# Mutating a minibinder against the SurA PpiC domain

Target, the PpiC domain of the chaperone SurA from Methylococcus capsulatus: DREYRLGHILIATPREASPDEVKKARERADRVVKELKAGLDFKDASIRYSDDPQALEGGDLGWRKLSEIPSHIAEVVGGMKDGEVSDPIRSPGGYHIVKMLA

Starting binder, 87 residues: MSIIEQVVEQVERFLRLHRLNGEQAAYAVRLIAKAFFGSDADVKIKLEEDGSKAKLEVEIRKDGEKHVLKVKTDEKNPETAKVELLQ

A model of the two together, with the target as the first chain:
């Protein structure tokens, strides 16, 4: 089985987020993706913007098999090239941004 | 939005989302400040703890400019965290 090394950023939505809160989270996630595609280092982006508890360590999930990755992210990962940054991925917890590190 | 305003925003957001004691909060503030201002920014933090609550006086120096933040956190009530830009 192939392993993937992913960077991960979470832009969280509150529990039972209103449509407006979801929209604002998406807008924030879109801005982070824009900065990443413009060259912002992923570790720095994680520290600056991620709501994940591991944000301060740069968002690197280490090596994962596809089965070890949540399904909503795994669906996107299989089609990503090295260095590619995903569009925001919706889940109940918010919007996820991933980068294919290797 | 200025760099310091972005730091204030992210520090407050991060502290409100996670249960952090005073030392962990200070670590977060230092890393966030350096992520925005650069690794060469000089960040000094004075930490005072009282039970689950902590107060941080944060001084950030970069390129001859000085910024001062006051940070209040409560590990038991993280949503009450507050960051005030003094200078």
């Amino acid at each position: 089985d192939r392993e993937y090394r992913l960077g991960h950023i979470l832009i969280a939505t509150p529990r039972e987020a209103s449509p407006d809160e979801v929209k604002k989270a998406r807008e924030r996630a879109d801005r982070v993706v824009k900065e990443l595609k413009a060259g912002l280092d992923f570790k720095d982006a994680s520290i600056r913007y991620s709501d994940d508890p591991q944000a301060l360590e740069g968002g690197d999930l280490g090596w994962r098999k596809l089965s070890e990755i949540p399904s909503h992210i795994a669906e996107v990962v299989g089609g990503m090239k090295d260095g590619e940054v995903s569009d925001p991925i919706r889940s109940p917890g918010g919007y996820h941004i991933v980068k294919m590190l290797a | 939005m200025s760099i310091i305003e972005q730091v204030v925003e992210q520090v407050e957001r991060f502290l409100r989302l996670h249960r952090l004691n005073g030392e962990q909060a200070a670590y977060a503030v230092r890393l966030i400040a350096k992520a925005f201002f650069g690794s060469d920014a000089d960040v000094k933090i004075k930490l005072e703890e009282d039970g689950s609550k902590a107060k941080l006086e944060v001084e950030i120096r970069k390129d001859g400019e000085k910024h001062v933040l006051k940070v209040k956190t409560d590990e038991k009530n993280p949503e009450t965290a507050k960051v005030e830009l003094l200078q």

The site centres on the target's helix and loop residues from Ile47 to Leu56, with Arg28 nearby. The binder meets it mainly through helices 1 and 2. All structures and binding effects here are computed, not measured.

Each design mutates the parent sequence, meaning the best binder so far, and is compared with it.

## Valine 68 to isoleucine

Binder Val68, in strand 3, makes no lasting target contact. Is predicted binding increased, decreased or unchanged with isoleucine?

Result: Increased, and this becomes the parent sequence. Ile68 makes no lasting contact either, so contacts do not explain the gain.

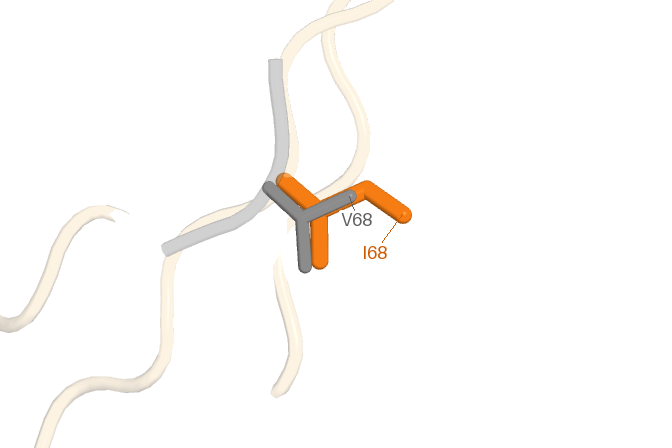
Valine 68 to isoleucine, old side chain gray and new orange; target residues, otherwise blue, are too distant to draw. In every panel, a dashed line is a polar contact in that particular model; some don't hold up in repeat predictions, and the text doesn't count them.

## Glutamine 10 to isoleucine

Binder Gln10, in helix 1, hydrogen-bonds to the target backbone at Ile47 and Arg48 and lies against Arg48 and Tyr49. Does isoleucine leave predicted affinity intact?

Result: No, it drops sharply, and no reliable complex emerges. Isoleucine's side chain cannot hydrogen-bond, a likely cause.

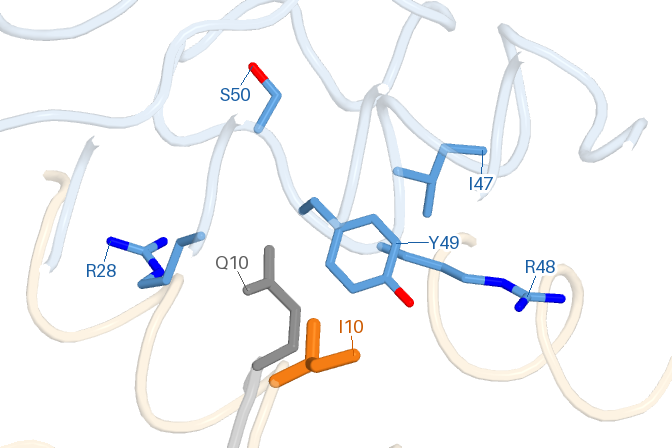
Glutamine 10 to isoleucine, with target Ile47, Arg48 and Tyr49.

## Arginine 13 to serine

Binder Arg13, in helix 1, forms a salt bridge with target Asp51 near the like-charged target Arg28. Is a serine variant predicted to bind better or worse?

Result: Far worse, with no dependable placement. Losing the salt bridge probably outweighs any relief from repulsion.

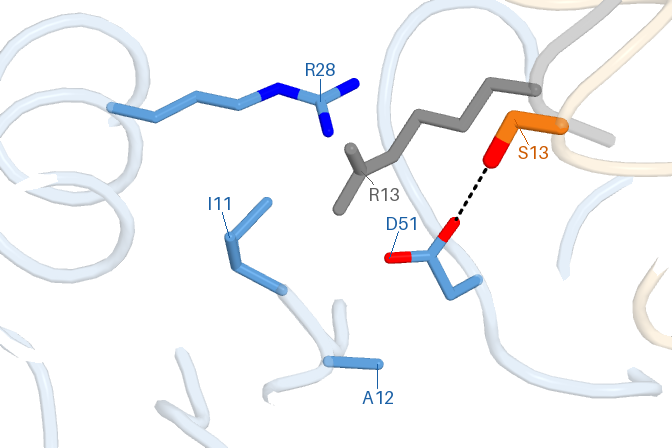
Arginine 13 to serine, with target Arg28 and Asp51.

## Phenylalanine 36 to leucine

Binder Phe36, in helix 2, rests against target Arg48 and Tyr49. Would you expect leucine to loosen the hold?

Result: Yes, the modelled hold loosens greatly, leaving the binder's position uncertain. A flat ring may suit these flat side-chain groups better.

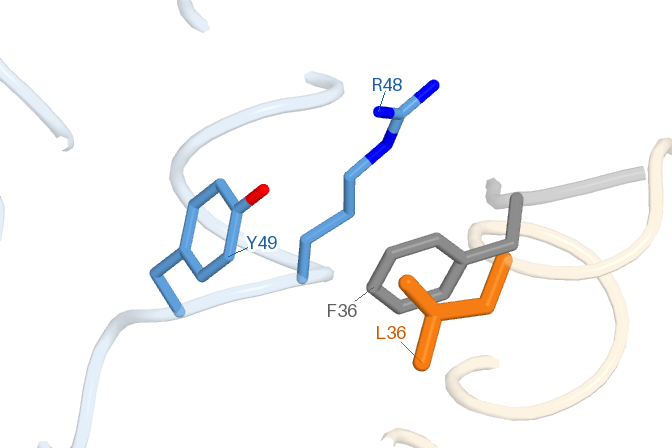
Phenylalanine 36 to leucine, with target Arg48 and Tyr49.

## Leucine 17 to tyrosine and isoleucine 32 to serine

Binder Leu17, in helix 1, touches target Asp51; binder Ile32, in helix 2, grazes target Ile47 and Leu56. Does this pair increase, decrease or preserve predicted binding?

Result: It decreases greatly, with no convincing complex. Added bulk at 17 or lost hydrophobicity at 32 could be responsible.

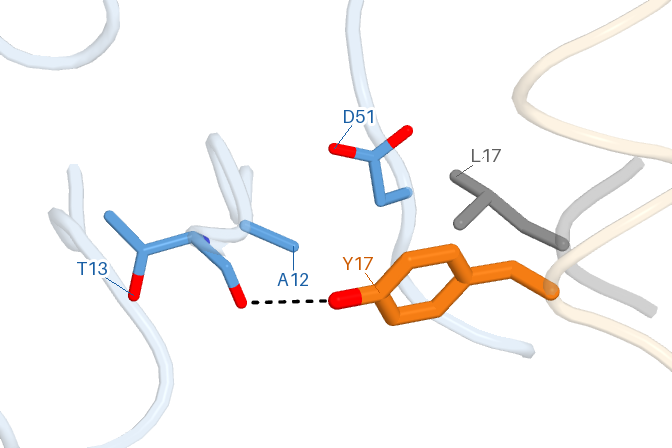
Leucine 17 to tyrosine, with target Ala12, Thr13 and Asp51.

## Glutamine 10 to arginine

Binder Gln10 still bonds to the target backbone at Ile47 and Arg48. Does arginine leave affinity as it was?

Result: No, predicted affinity increases, and this becomes the parent sequence. Arg10 keeps glutamine's contacts, adds backbone hydrogen bonds to target Ser46 and Ser50, and forms a salt bridge with target Asp51. Its reach and charge probably help.

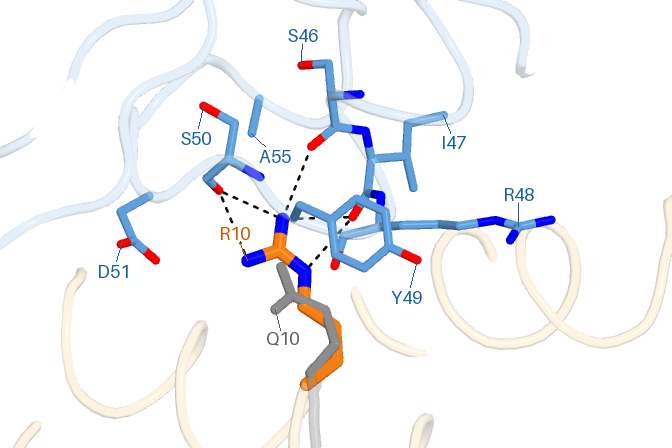
Glutamine 10 to arginine, with target Ser46 through Asp51.

## Arginine 10 to serine and phenylalanine 14 to isoleucine

Binder Arg10 engages the target's backbone and Asp51; binder Phe14, in helix 1, covers target Leu56. Would this variant bind better or worse?

Result: Far worse in prediction, without a trustworthy placement. Both side chains shrink, so either may fall short of its partners.

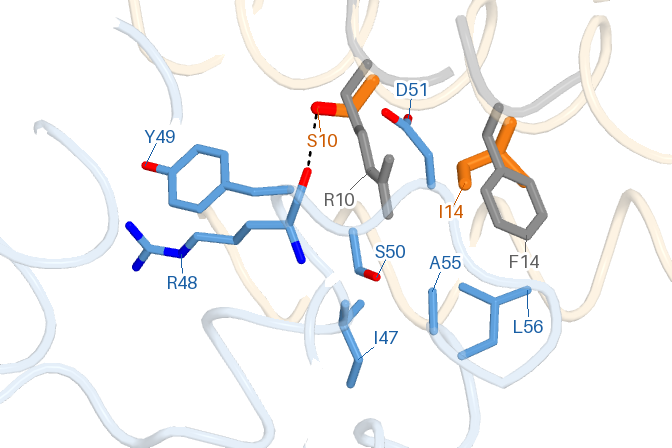
Arginine 10 to serine and phenylalanine 14 to isoleucine, with target Asp51 and Leu56.

## Arginine 10 to histidine and leucine 31 to isoleucine

Binder Arg10 bonds to the target's backbone and Asp51; binder Leu31, in helix 2, meets target Leu56. Should these mutations loosen the hold?

Result: Yes, the predicted hold loosens greatly. His10 loses the salt bridge and hydrogen-bonds only to target Arg48's backbone, while Ile31 touches target Ile47 and Leu56. The lost bonds may matter, but neither mutation is isolated.

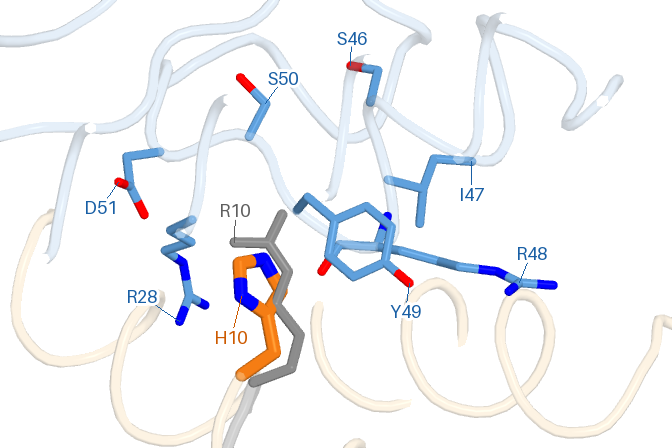
Arginine 10 to histidine, with target Arg48, Tyr49 and Asp51.

## Leucine 31 to phenylalanine

Binder Leu31 sits against target Leu56. Is predicted binding increased, decreased or unchanged with phenylalanine?

Result: Greatly decreased. Phe31 touches target Ile47 instead, suggesting that the ring does not fit leucine's space.

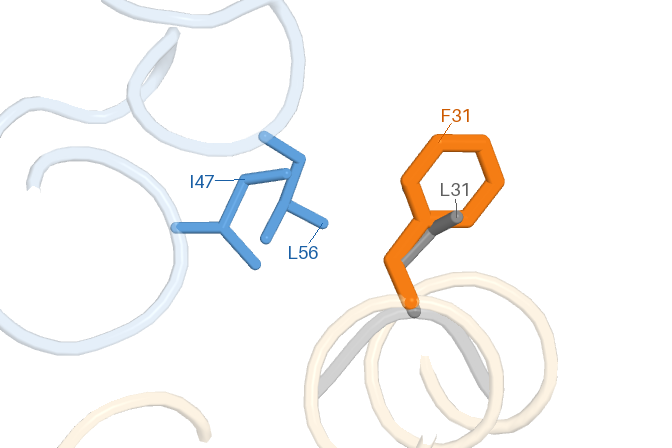
Leucine 31 to phenylalanine, with target Ile47 and Leu56.

## Arginine 10 to glutamine and phenylalanine 14 to isoleucine

Binder Arg10 pairs with target Asp51, and binder Phe14 with target Leu56. Does predicted affinity survive both mutations?

Result: No, it falls steeply. Gln10 lacks the salt bridge, and Ile14 only brushes the target. Binder Arg13 and Tyr27 lose contacts with target Ala12 and Leu56, though binder Phe36 gains target Tyr49. Glutamine alone trails arginine less severely, so Ile14 probably contributes.

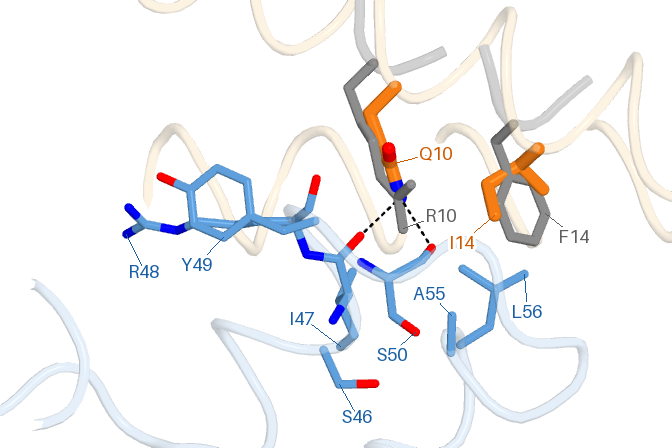
Arginine 10 to glutamine and phenylalanine 14 to isoleucine, with target Arg48 and Leu56.

## Phenylalanine 14 to leucine

Binder Phe14 lies over target Leu56. Before ordering the leucine variant, would you predict better or worse binding?

Result: Worse; predicted binding drops. Leu14 still reaches target Leu56, but perhaps covers it less fully than the ring.

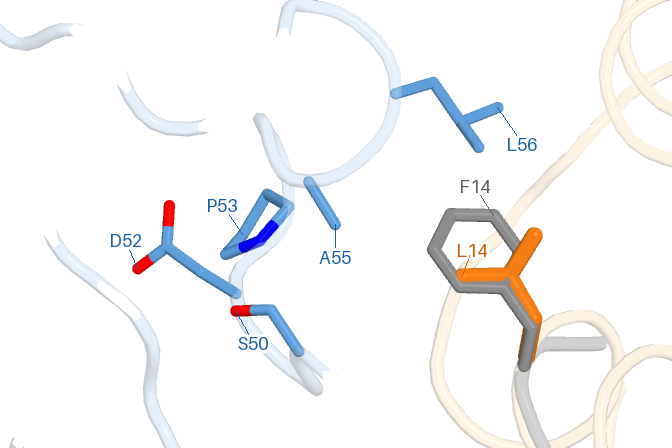
Phenylalanine 14 to leucine, with target Pro53, Ala55 and Leu56.

## Arginine 13 to serine, alongside Arg10

Binder Arg13 now shares target Asp51 with binder Arg10 and hydrogen-bonds to target Ala12's backbone. Would serine loosen the hold here?

Result: Yes, the computed hold loosens greatly. Ser13 makes no stable contact, and binder Arg10 and His18 lose their bonds to target Asp51. Arg13 may steady this whole network.

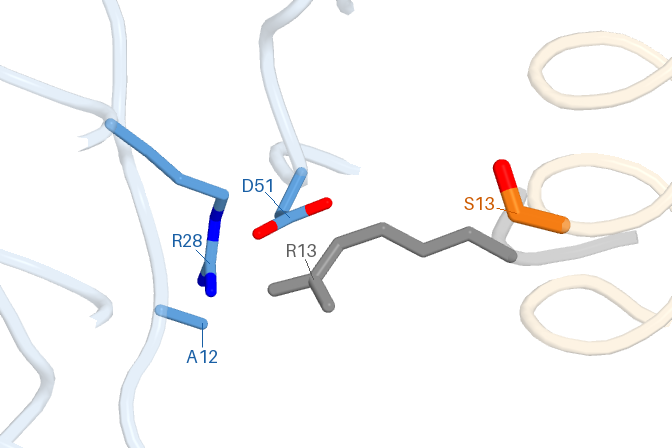
Arginine 13 to serine, with target Ala12, Arg28 and Asp51.

## Arginine 10 to asparagine and lysine 76 to asparagine

Binder Arg10 bonds to the target's backbone and Asp51; binder Lys76, in a loop, has no lasting contact. Does this pair increase, decrease or preserve predicted binding?

Result: It increases, and both mutations enter the parent sequence. Asn10 hydrogen-bonds to target Arg28 and touches target Tyr49; Asn76 has no lasting contact. Binder Ile32 and Phe36 gain packing against target Ile47 and Tyr49, while binder Arg13 loses its bond to target Ala12. Helix 2 may seat better, though neither mutation can be credited alone.

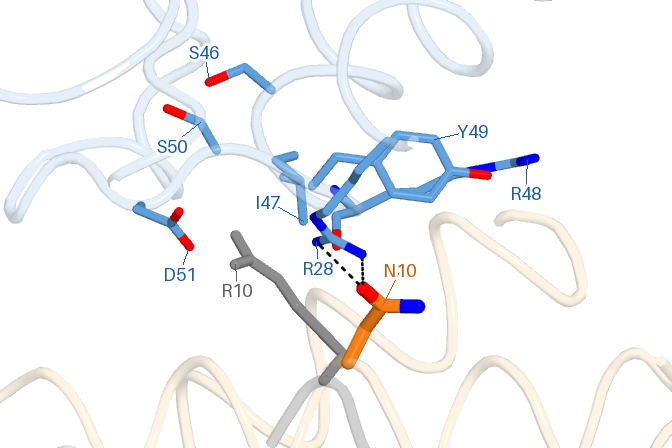
Arginine 10 to asparagine, with target Arg28, Tyr49 and Asp51.

## Tyrosine 27 to tryptophan

Binder Tyr27, in helix 2, leans on target Leu56. Does tryptophan leave predicted affinity intact?

Result: No, it drops. Trp27 keeps no stable target contact, perhaps because its larger ring cannot sit in the same place.

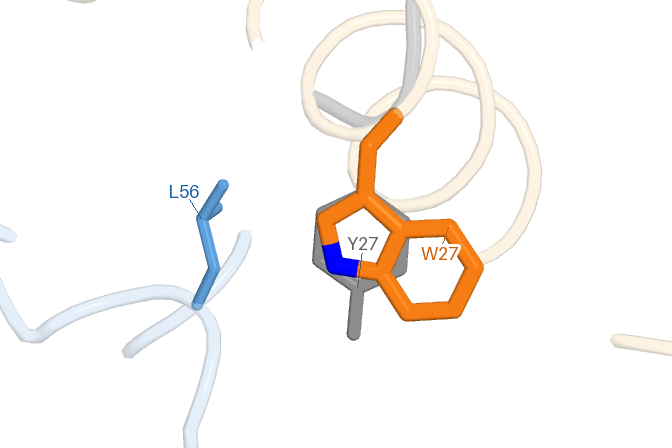
Tyrosine 27 to tryptophan, with target Leu56.

## Asparagine 10 to lysine and leucine 17 to arginine

Binder Asn10 contacts target Arg28 and Tyr49; binder Leu17 touches target Asp51. Is this more positive variant predicted to bind better or worse?

Result: Far worse. Lys10 bonds to the target backbone at Ile47 and Ser50, and Arg17 at Asp51, but binder Arg13, Tyr27 and Ile32 lose packing. Crowded positive charges may shift the helices.

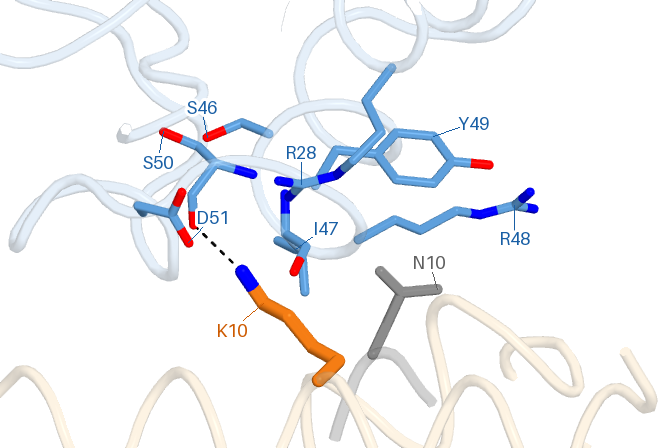
Asparagine 10 to lysine, with target Arg28, Ile47 and Ser50.

## Asparagine 10 to aspartate and leucine 17 to phenylalanine

Binder Asn10 bonds to target Arg28, and binder Leu17 adjoins target Asp51. Would you expect these replacements to loosen the hold?

Result: Yes, the predicted hold is far weaker, with no reliable arrangement. The new charge or the larger ring could be the cause.

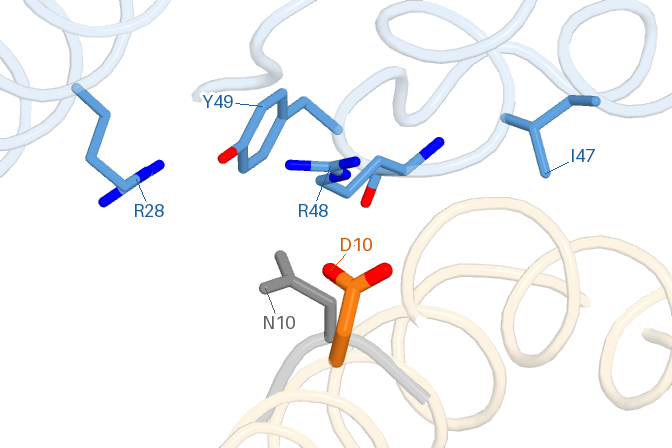
Asparagine 10 to aspartate, with target Arg28 and Tyr49.

## Asparagine 10 to leucine

Binder Asn10 bonds to target Arg28 beside target Tyr49. Is predicted binding increased, decreased or unchanged with leucine?

Result: Greatly decreased, and the binder's placement is uncertain. Leucine is similar in size, which points to lost polarity as the cause.

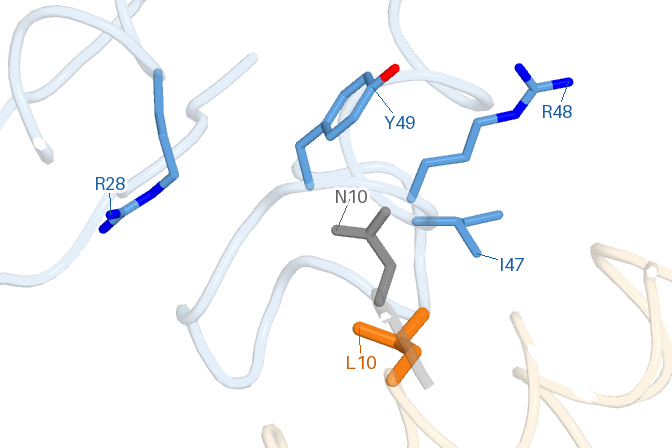
Asparagine 10 to leucine, with target Arg28 and Tyr49.

## Phenylalanine 36 to methionine

Binder Phe36 spans target Arg48 and Tyr49. Does methionine preserve predicted affinity?

Result: No, it falls sharply. Met36 touches only target Arg48, whose backbone gains a hydrogen bond from binder Asn10. As with leucine, the missing ring is the likely reason.

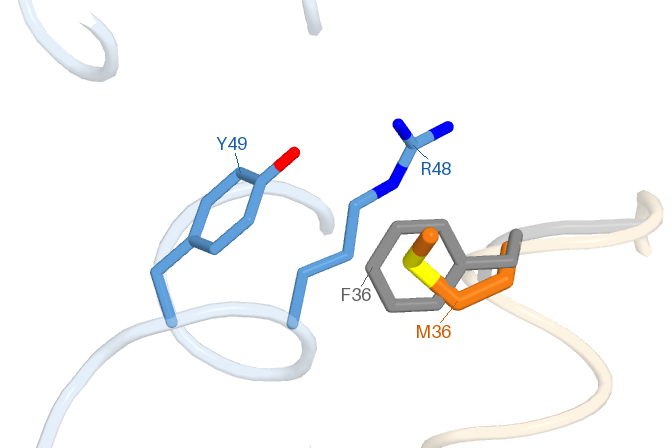
Phenylalanine 36 to methionine, with target Arg48 and Tyr49.

## Glutamate 9 to aspartate

Binder Glu9, in helix 1, just brushes target Arg28. Is the aspartate variant predicted to bind better or worse?

Result: Neither; it is about the same, and the parent sequence stays. Asp9 has no lasting contact, suggesting that the original touch matters little.

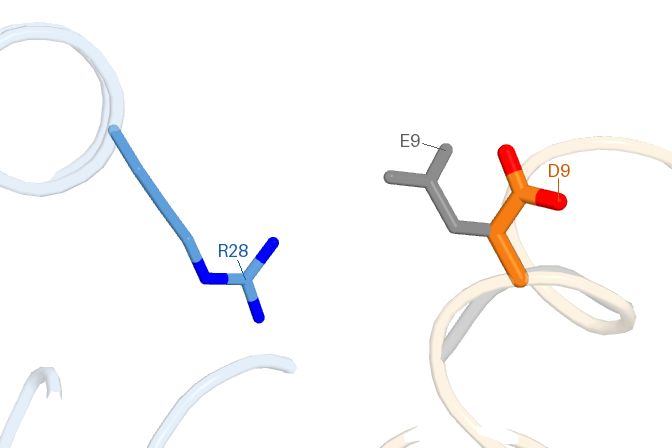
Glutamate 9 to aspartate, with target Arg28.

## What this target wants from a binder

The best design carries valine 68 to isoleucine, glutamine 10 to asparagine and lysine 76 to asparagine. It is predicted to bind far better than the start, with a confidently modelled interface.

Final binder: MSIIEQVVENVERFLRLHRLNGEQAAYAVRLIAKAFFGSDADVKIKLEEDGSKAKLEVEIRKDGEKHILKVKTDENNPETAKVELLQ

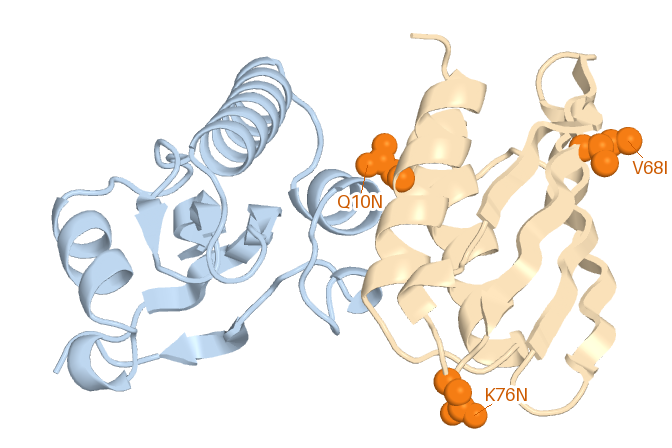
The final complex, target pale blue and binder pale orange, with mutated side chains as orange spheres.

On the polar side, the predictions favor a hydrogen-bonding residue at binder position 10: arginine, or asparagine as tested with Asn76. They also favor binder Arg13 for its salt bridge with target Asp51. Binder Leu17 is worth keeping, although it is only mutated in pairs.

For packing, they favor binder Phe14, Tyr27 and Leu31 around target Leu56, and the ring of binder Phe36 against target Arg48 and Tyr49. Binder Ile68 is favored for reasons the contacts do not reveal.

They disfavor aliphatic side chains at binder position 10, serine at 13, nonaromatic replacements at 14 and 36, larger aromatic residues at 27 and 31, and positive charges introduced together at 10 and 17.